Designing an antibody Fv against a Vibrio LysR family regulator

The surface this antibody covers is a patch of helices and loops on a LysR family transcriptional regulator from Vibrio. Acidic and polar side chains lie beside a lysine-rich stretch, while a neighboring helix presents an arginine, a phenylalanine and a histidine.

The target sequence, which may be one domain of the protein, is: MNVLTSIKSFIVTVEEGSFTGAAKKIGVSKSLVSRHVRELEAYLNTRLLNRSTKSLSLTEVGRRYFNEAHGLVDGIEDLNDSLRFDSSEMICSSQTGHL

The starting Fv is: VH: EVQLQQSGPELVQPGASVKISCKTSGYSFTDGHMHWVKQSHGKSLEWIGGIFPLLNKISYKQSFKDKATLTVDKSSSTAYMELNSLTSEDSAVYYCATTNLKYWGQGTLVTVSA VL: DILLTQSPAILSVSPGERVSFSCRASQSVSEFLHWFQQRINGSPRLLIEYADELVSGIPSRFSGSGSGTDFTLTINSVESEDIADYYCQQSYKTPYTFGSGTKLEIK

This is the structural model for those sequences.
């Protein structure tokens, strides 16, 4: 199990408000998204989501985790995008030790 | 049961401002989005913008960026939309709606007098 | 902005008939296309989300299909309570947009 993939599945599920919307956005099955979140909860030894029939909601720990993890994942994606963009134009000197 | 209760109809003069409220119950207000939608008489629906309180993120359709201001009060589970500098083109029914536009308020009629 | 074109503007059918509503997007919205019903003096009501997912509590006579740019809402046996305006809406890209609607009339 890839922890980062499971964290992304959780983050997108919260942002979309549904496992269905998250699955479509990521391009995987709904069952895989749901499994990623359950695996993350098992890894962290806590529940992050209340699985209500009316709407998706977070546990108290889930809200805290989302807020902290969202920023970290955005930071990683920004870093990756910066390197991909720079690599297609002008590269190596801007990457060494400055991020 | 999820319920969105909007404030009552408004009759206002051109140039005035109006603030519409949308009180939620049965919905995890801070964990979801709140959207606002305009419907002019006999016309289609137009998305105004949305707010995601969990991230303090607000998005507006460009044409409403200087017209509408979206805010929330988390403690009362109430969302607000303020419309400024009203003209007759702003006369419409305004709706609030939850994430994915799943649950809707009853609508607030705003009439800008001539 | 993504333009959603609904056709026809008006559908007039007899009770029990099958009816289909068309929505075409000016660019791909993947599966982020949703269908709403609005009865006279009512708020919009979500029927189908993500192109083909029937919302809980919506009668099974409603179904949706499509992906990308071409989408269809179908009522397999129209009932008198289905008199309403029907809208498609995309959530693929902001600003979210709605189609102009199709009015369903029952003879």
């Amino acid at each position: 199990m890839n922890v980062l993939t499971s964290i992304k599945s959780f983050i997108v599920t919260v942002e979309e408000g549904s496992f269905t919307g998250a699955a479509k956005k990521i391009g995987v099955s709904k069952s895989l998204v749901s499994r990623h979140v359950r695996e993350l909860e098992a890894y962290l030894n806590t529940r992050l989501l209340n699985r209500s029939t009316k709407s998706l909601s977070l546990t108290e720990v889930g809200r805290r985790y989302f807020n902290e993890a969202h920023g970290l994942v955005d930071g990683i994606e920004d870093l990756n995008d910066s390197l991909r963009f720079d690599s297609s134009e002008m590269i190596c000197s801007s990457q060494t030790g400055h991020l | 049961e999820v319920q969105l209760q909007q404030s009552g109809p408004e009759l206002v003069q051109p140039g005035a401002s109006v603030k519409i409220s949308c009180k939620t119950s049965g919905y995890s207000f801070t964990d979801g989005h709140m959207h606002w939608v305009k419907q002019s008489h006999g016309k289609s629906l137009e998305w105004i913008g949305g707010i995601f309180p969990l991230l303090n993120k607000i998005s507006y359709k460009q044409s409403f960026k200087d017209k509408a201001t979206l805010t929330v009060d988390k403690s009362s589970s109430t969302a607000y939309m303020e419309l400024n500098s009203l003209t007759s083109e702003d006369s419409a029914v305004y709706y609030c709606a939850t994430t994915n536009l799943k649950y809707w308020g009853q609508g607030t009629l705003v009439t800008v007098s001539a | 902005d993504i333009l959603l074109t609904q056709s026809p503007a008006i559908l007039s059918v007899s009770p029990g008939e099958r009816v289909s509503f068309s929505c075409r997007a000016s660019q791909s919205v993947s599966e982020f296309l949703h269908w709403f019903q609005q009865r006279i003096n009512g708020s919009p009501r979500l029927l189908i989300e993500y192109a083909d997912e029937l919302v809980s509590g919506i009668p099974s006579r409603f179904s949706g299909s499509g992906s990308g740019t071409d989408f269809t809402l179908t009522i397999n046996s129209v009932e008198s309570e289905d008199i309403a305006d029907y809208y498609c809406q995309q959530s693929y890209k902001t600003p979210y947009t709605f189609g102009s609607g199709t009015k369903l009339e029952i003879k």

Numbering runs sequentially along each chain, rather than by an antibody scheme. Binder residues are marked heavy or light. All structures and outcomes here are computed predictions, untested by experiment. Each step is made on the current lead and compared with it, beginning with the starting Fv.

Problem: What follows from heavy T30E, in CDR-H1?

Solution: The variant ranks far worse, and the model cannot place it confidently on the target. Heavy T30 only grazes target R63. Glutamate might seem a natural partner for arginine, and so faint an original contact does not explain the loss.

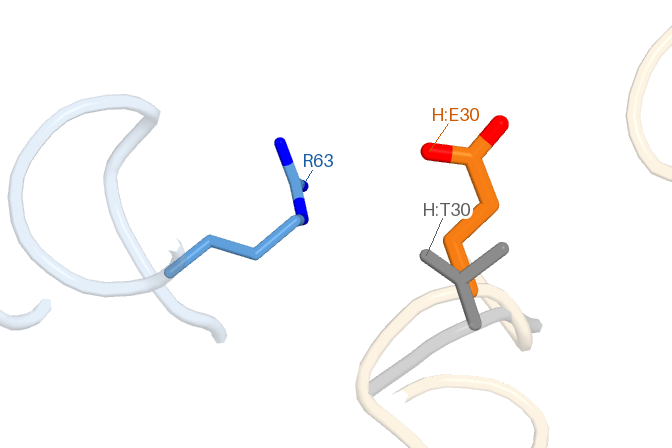
Heavy T30E beside target R63, with the old side chain gray, the new one orange and target residues blue. Each close-up shows one of several predicted models, with close polar atoms joined by dashes; the discussion ignores those that don't recur across predictions.

Problem: What about heavy D31Q, next along the loop?

Solution: It is predicted to be severely damaging, leaving no reliable pose. Heavy D31 forms a salt bridge with target R63, hydrogen bonds to the backbone of target L58 and lies against both residues. Glutamine is longer and uncharged, so it probably cannot reproduce this arrangement.

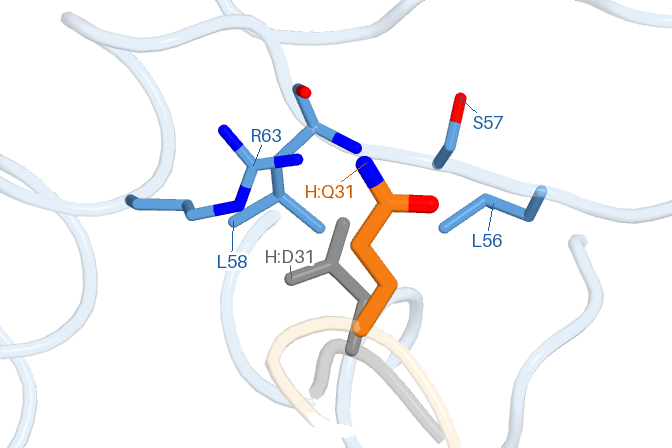
Heavy D31Q overlaid on the earlier pose, with target L56, S57, L58 and R63.

Problem: How does heavy L54Y + light F32Y + light Y50G fare, spanning CDR-H2, CDR-L1 and CDR-L2?

Solution: It underperforms badly in silico, with no dependable placement. In the current lead, heavy L54 rests on target F66, and light F32 on target K24 and K25. Light Y50 hydrogen bonds to target S18 and covers T20, G21 and K24. Glycine removes that whole side chain while the new tyrosines add bulk, but the blame cannot be apportioned.

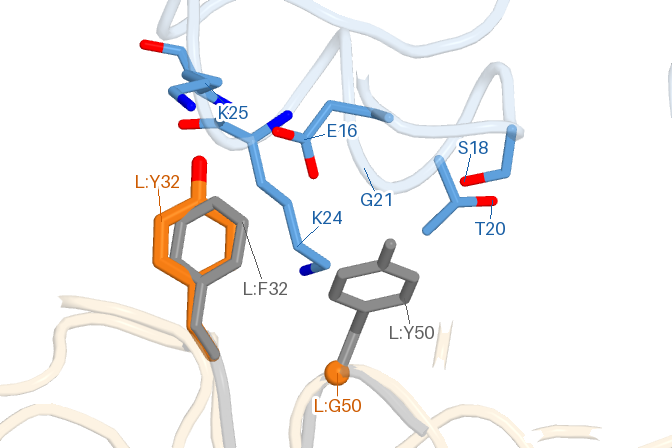
Light F32Y + Y50G overlaid on the earlier pose, with target S18, T20, G21, K24 and K25.

Problem: What happens with heavy D31E + heavy K102S + light Y50P?

Solution: This combination ranks far worse and yields no trustworthy complex. Glutamate keeps the charge that heavy D31 offers target R63 but extends its reach. Heavy K102, in CDR-H3, only brushes target K54, while proline removes the ring and hydroxyl of light Y50 and constrains the backbone. Any of these substitutions could contribute.

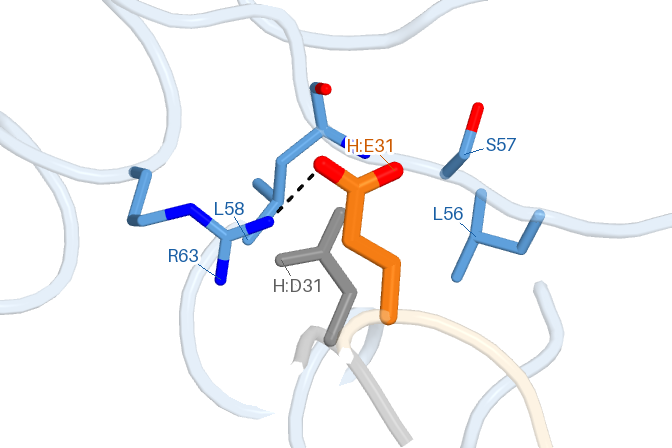
Heavy D31E with target L56, S57, L58 and R63.

Problem: And light Y50L by itself?

Solution: The prediction is a large loss, with the binding pose left uncertain. Leucine is hydrophobic, but it has neither a hydroxyl for target S18 nor a flat face to lay over T20, G21 and K24. Hydrophobicity alone appears insufficient here.

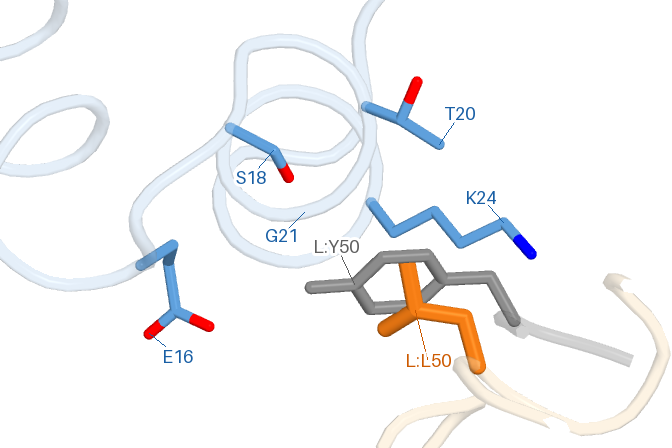
Light Y50L with target S18, T20, G21 and K24.

Problem: What does heavy F52L do in CDR-H2?

Solution: It ranks much worse, and no convincing pose emerges. Heavy F52 lies against target E15, whose side chain has a nonpolar stem despite its charged tip. A smaller, branched leucine may cover that surface less well than a ring.

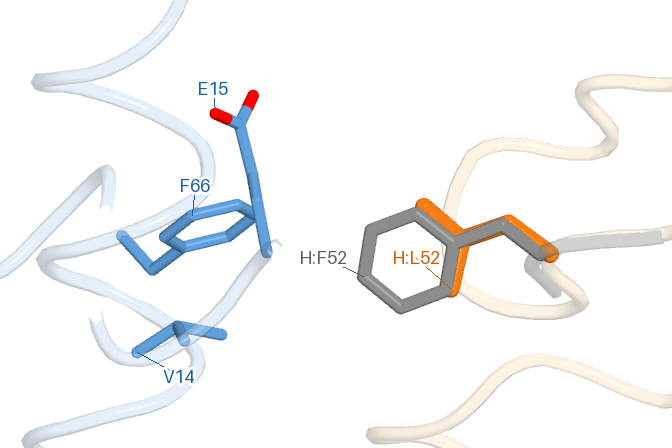
Heavy F52L overlaid on the earlier pose, with target V14, E15 and F66.

Problem: How does light E31Q, in CDR-L1, compare?

Solution: It outperforms the starting Fv in silico and becomes the current lead. Light E31 makes a salt bridge with target K24; glutamine still lies against that lysine and makes a hydrogen bond instead. The charge seems dispensable, perhaps because surface salt bridges compete with water and often yield little net benefit.

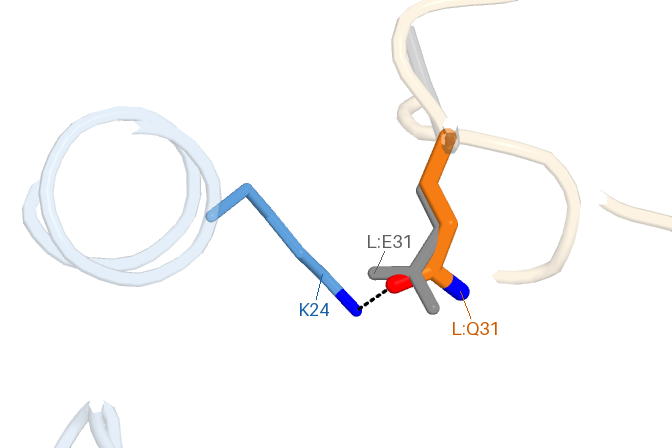
Light E31Q beside target K24.

Problem: What comes of heavy N56D + light Q31G + light K93Q?

Solution: The set is predicted to be advantageous, and all three substitutions carry forward. Light G31 gives up the hydrogen bond to target K24 and now hardly reaches it. Heavy position 56 in CDR-H2 and light position 93 in CDR-L3 have no persistent target contact before or after. Elsewhere, light E53 gains a hydrogen bond to target T20. A small rearrangement or the more negative net charge might help near this lysine-rich surface, but no single substitution can take the credit.

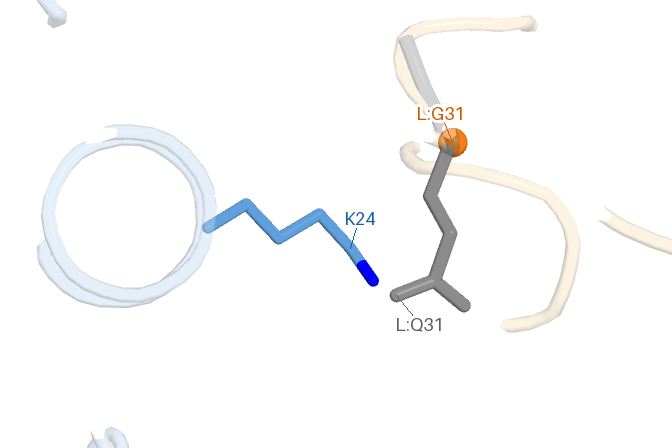
Light Q31G beside target K24.

Problem: Where does heavy D31W + L54Y + L55Q rank?

Solution: It ranks far below the current lead, without a credible pose. Tryptophan cannot supply the salt bridge of heavy D31 to target R63. Heavy L54 now sits against target R63 and F66, and heavy L55 against F66 and H70. Enlarging one leucine and making the other polar may spoil that packing, though the effects cannot be separated.

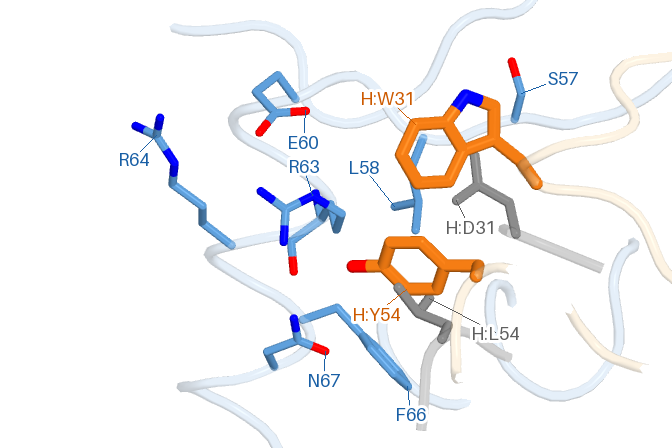
Heavy D31W + L54Y with target L58, R63, F66 and N67.

Problem: What is the effect of heavy L54V alone?

Solution: It is predicted to be highly damaging, and the model settles on no firm placement. Valine is shorter than leucine and branches closer to the backbone, so it may fall short of target R63 and F66. Since the tyrosine-containing variants also rank poorly, the position plausibly needs a close match in shape.

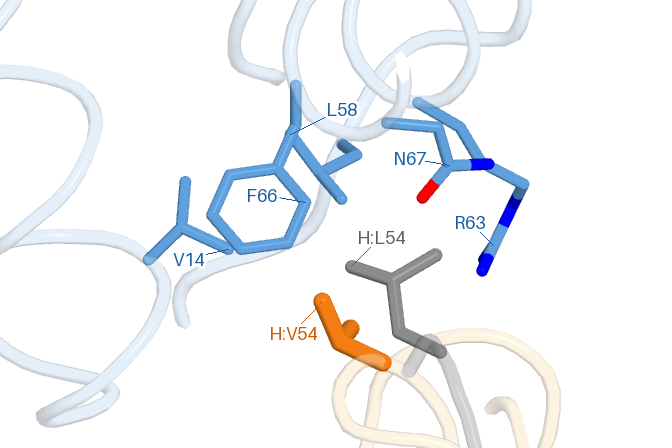
Heavy L54V with target V14, L58, R63 and F66.

Problem: Does light T94S, in CDR-L3, change anything?

Solution: It is predicted to be tolerated, ranking about level, and the current lead stays. Neither threonine nor serine keeps a lasting contact with the target, which fits the small consequence of removing a methyl group.

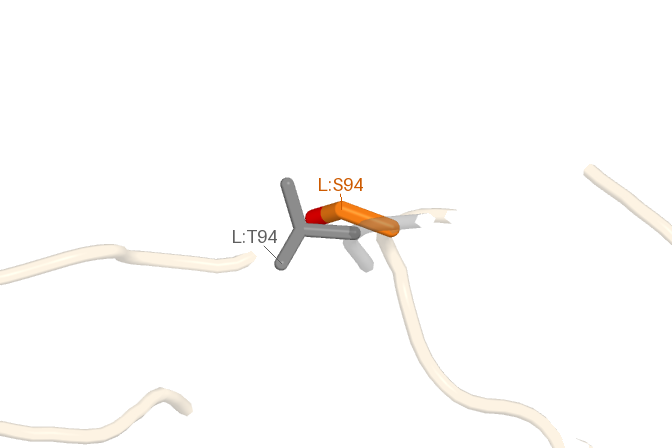
Light T94S, with no target residue near enough to draw.

Problem: What should we expect of heavy F52M + heavy L55Y + light Y50R?

Solution: The variant underperforms by a wide margin in silico, and its pose is unresolved. It removes the heavy F52 ring from target E15 and enlarges the leucine that meets target F66 and H70. It also replaces light Y50 with a positive charge where target K24 could repel it. Each is a plausible cause, and none is isolated.

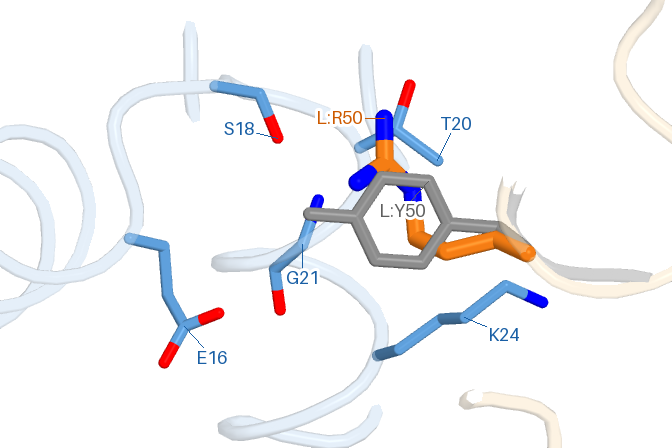
Light Y50R overlaid on the earlier pose, with target S18, T20, G21 and K24.

Problem: How does heavy S28D, in CDR-H1, turn out?

Solution: It ranks worse and is not kept. Heavy S28 lies against target S57, whereas aspartate meets target R63 and forms a salt bridge. That arginine already pairs with heavy D31 in the current lead, so another acid may compete for it. A new salt bridge does not guarantee a better design.

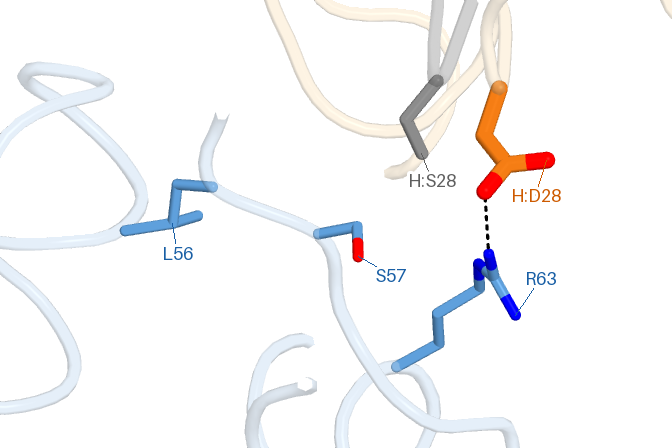
Heavy S28D with target L56, S57 and R63.

Problem: What results from heavy P53I, in CDR-H2?

Solution: It ranks better and becomes the current lead. Neither proline nor isoleucine holds a steady target contact, but heavy F52 gains packing against target V14, and light Y50 against target S18, where it earlier made a hydrogen bond. The benefit is probably indirect: releasing proline's backbone constraint may let the loop and the surrounding interface settle more closely.

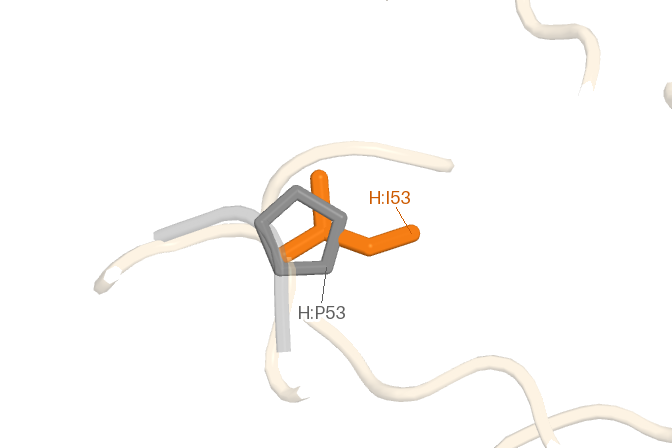
Heavy P53I, with no target residue near enough to draw.

Problem: How about heavy S28E + F52H + L54W?

Solution: Together they are predicted to be very damaging, with no well-defined complex. Heavy S28 only skims target S55, S57 and R63, and glutamate again brings an acid near that arginine. Histidine is smaller and more polar than heavy F52, which now covers target V14, E15 and F66. Tryptophan may crowd the space heavy L54 fills beside R63 and F66. Their separate effects are unknown.

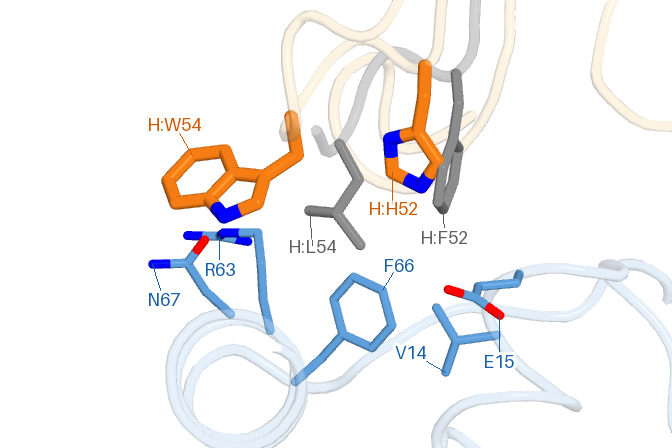
Heavy F52H + L54W with target V14, E15, R63 and F66.

Problem: What does heavy H33L bring to CDR-H1?

Solution: It brings a large drop in rank. Heavy H33 has only a glancing contact with target E15, while leucine meets L99 at the end of the target sequence. Heavy F52 loses its packing on target V14, and light Y50 its packing on S18. The histidine may help position other residues more than its own contact suggests.

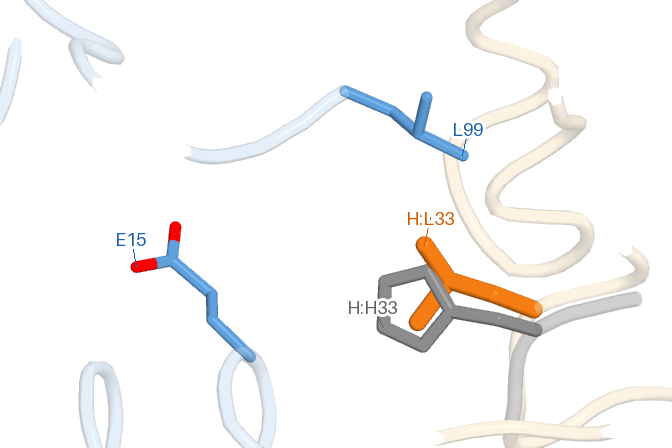
Heavy H33L with target E15 and L99.

Problem: What happens with light Y50T?

Solution: It strongly underperforms the current lead in silico. Tyrosine spreads across target S18, T20, G21 and K24, while threonine retains only K24, with packing and a backbone hydrogen bond. Light D52 gains a salt bridge to K24, but light E53 loses its hydrogen bond to T20. As with leucine, the smaller side chain apparently cannot replace the ring's broad coverage.

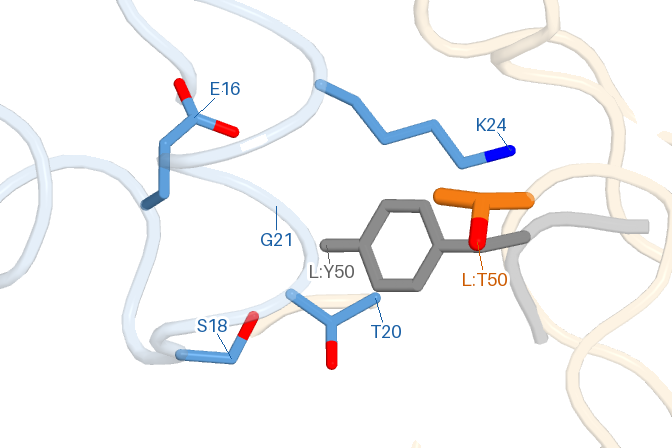
Light Y50T with target S18, T20, G21 and K24.

The best design overall carries heavy P53I + N56D and light E31G + K93Q relative to the start. It ranks far better than the starting Fv, and its interface is predicted with confidence.

Its sequence is: VH: EVQLQQSGPELVQPGASVKISCKTSGYSFTDGHMHWVKQSHGKSLEWIGGIFILLDKISYKQSFKDKATLTVDKSSSTAYMELNSLTSEDSAVYYCATTNLKYWGQGTLVTVSA VL: DILLTQSPAILSVSPGERVSFSCRASQSVSGFLHWFQQRINGSPRLLIEYADELVSGIPSRFSGSGSGTDFTLTINSVESEDIADYYCQQSYQTPYTFGSGTKLEIK

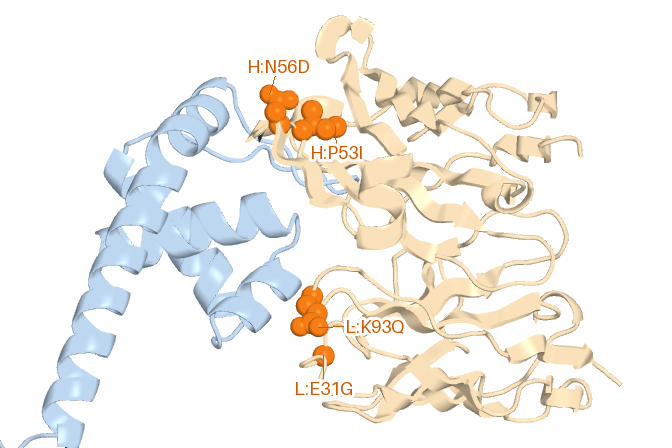
The final complex, with the target pale blue, the binder pale orange and side chains that differ from the start as orange spheres.

What does this target want from a binder? The predictions favor a short acid at heavy 31 for target R63 and the L58 backbone, phenylalanine at heavy 52 over target V14, E15 and F66, and leucine at heavy 54 against R63 and F66. They also favor tyrosine at light 50 across target S18, T20, G21 and K24, and retaining histidine at heavy 33.

Other modelled contacts persist but are never tested individually. Heavy L55 meets target F66 and H70, light F32 meets K24 and K25, and light E53 hydrogen bonds to T20. Heavy N100 and Y103 hydrogen bond to the backbones of target E16 and K54, respectively.

The predicted gains lie beside these anchors, with isoleucine at heavy 53 and a neutral residue at light 31. The predictions argue against adding acids at heavy 28 or 30, exchanging the central aromatic rings for smaller side chains, or shortening heavy L54, and they favor preserving close fit over adding salt bridges.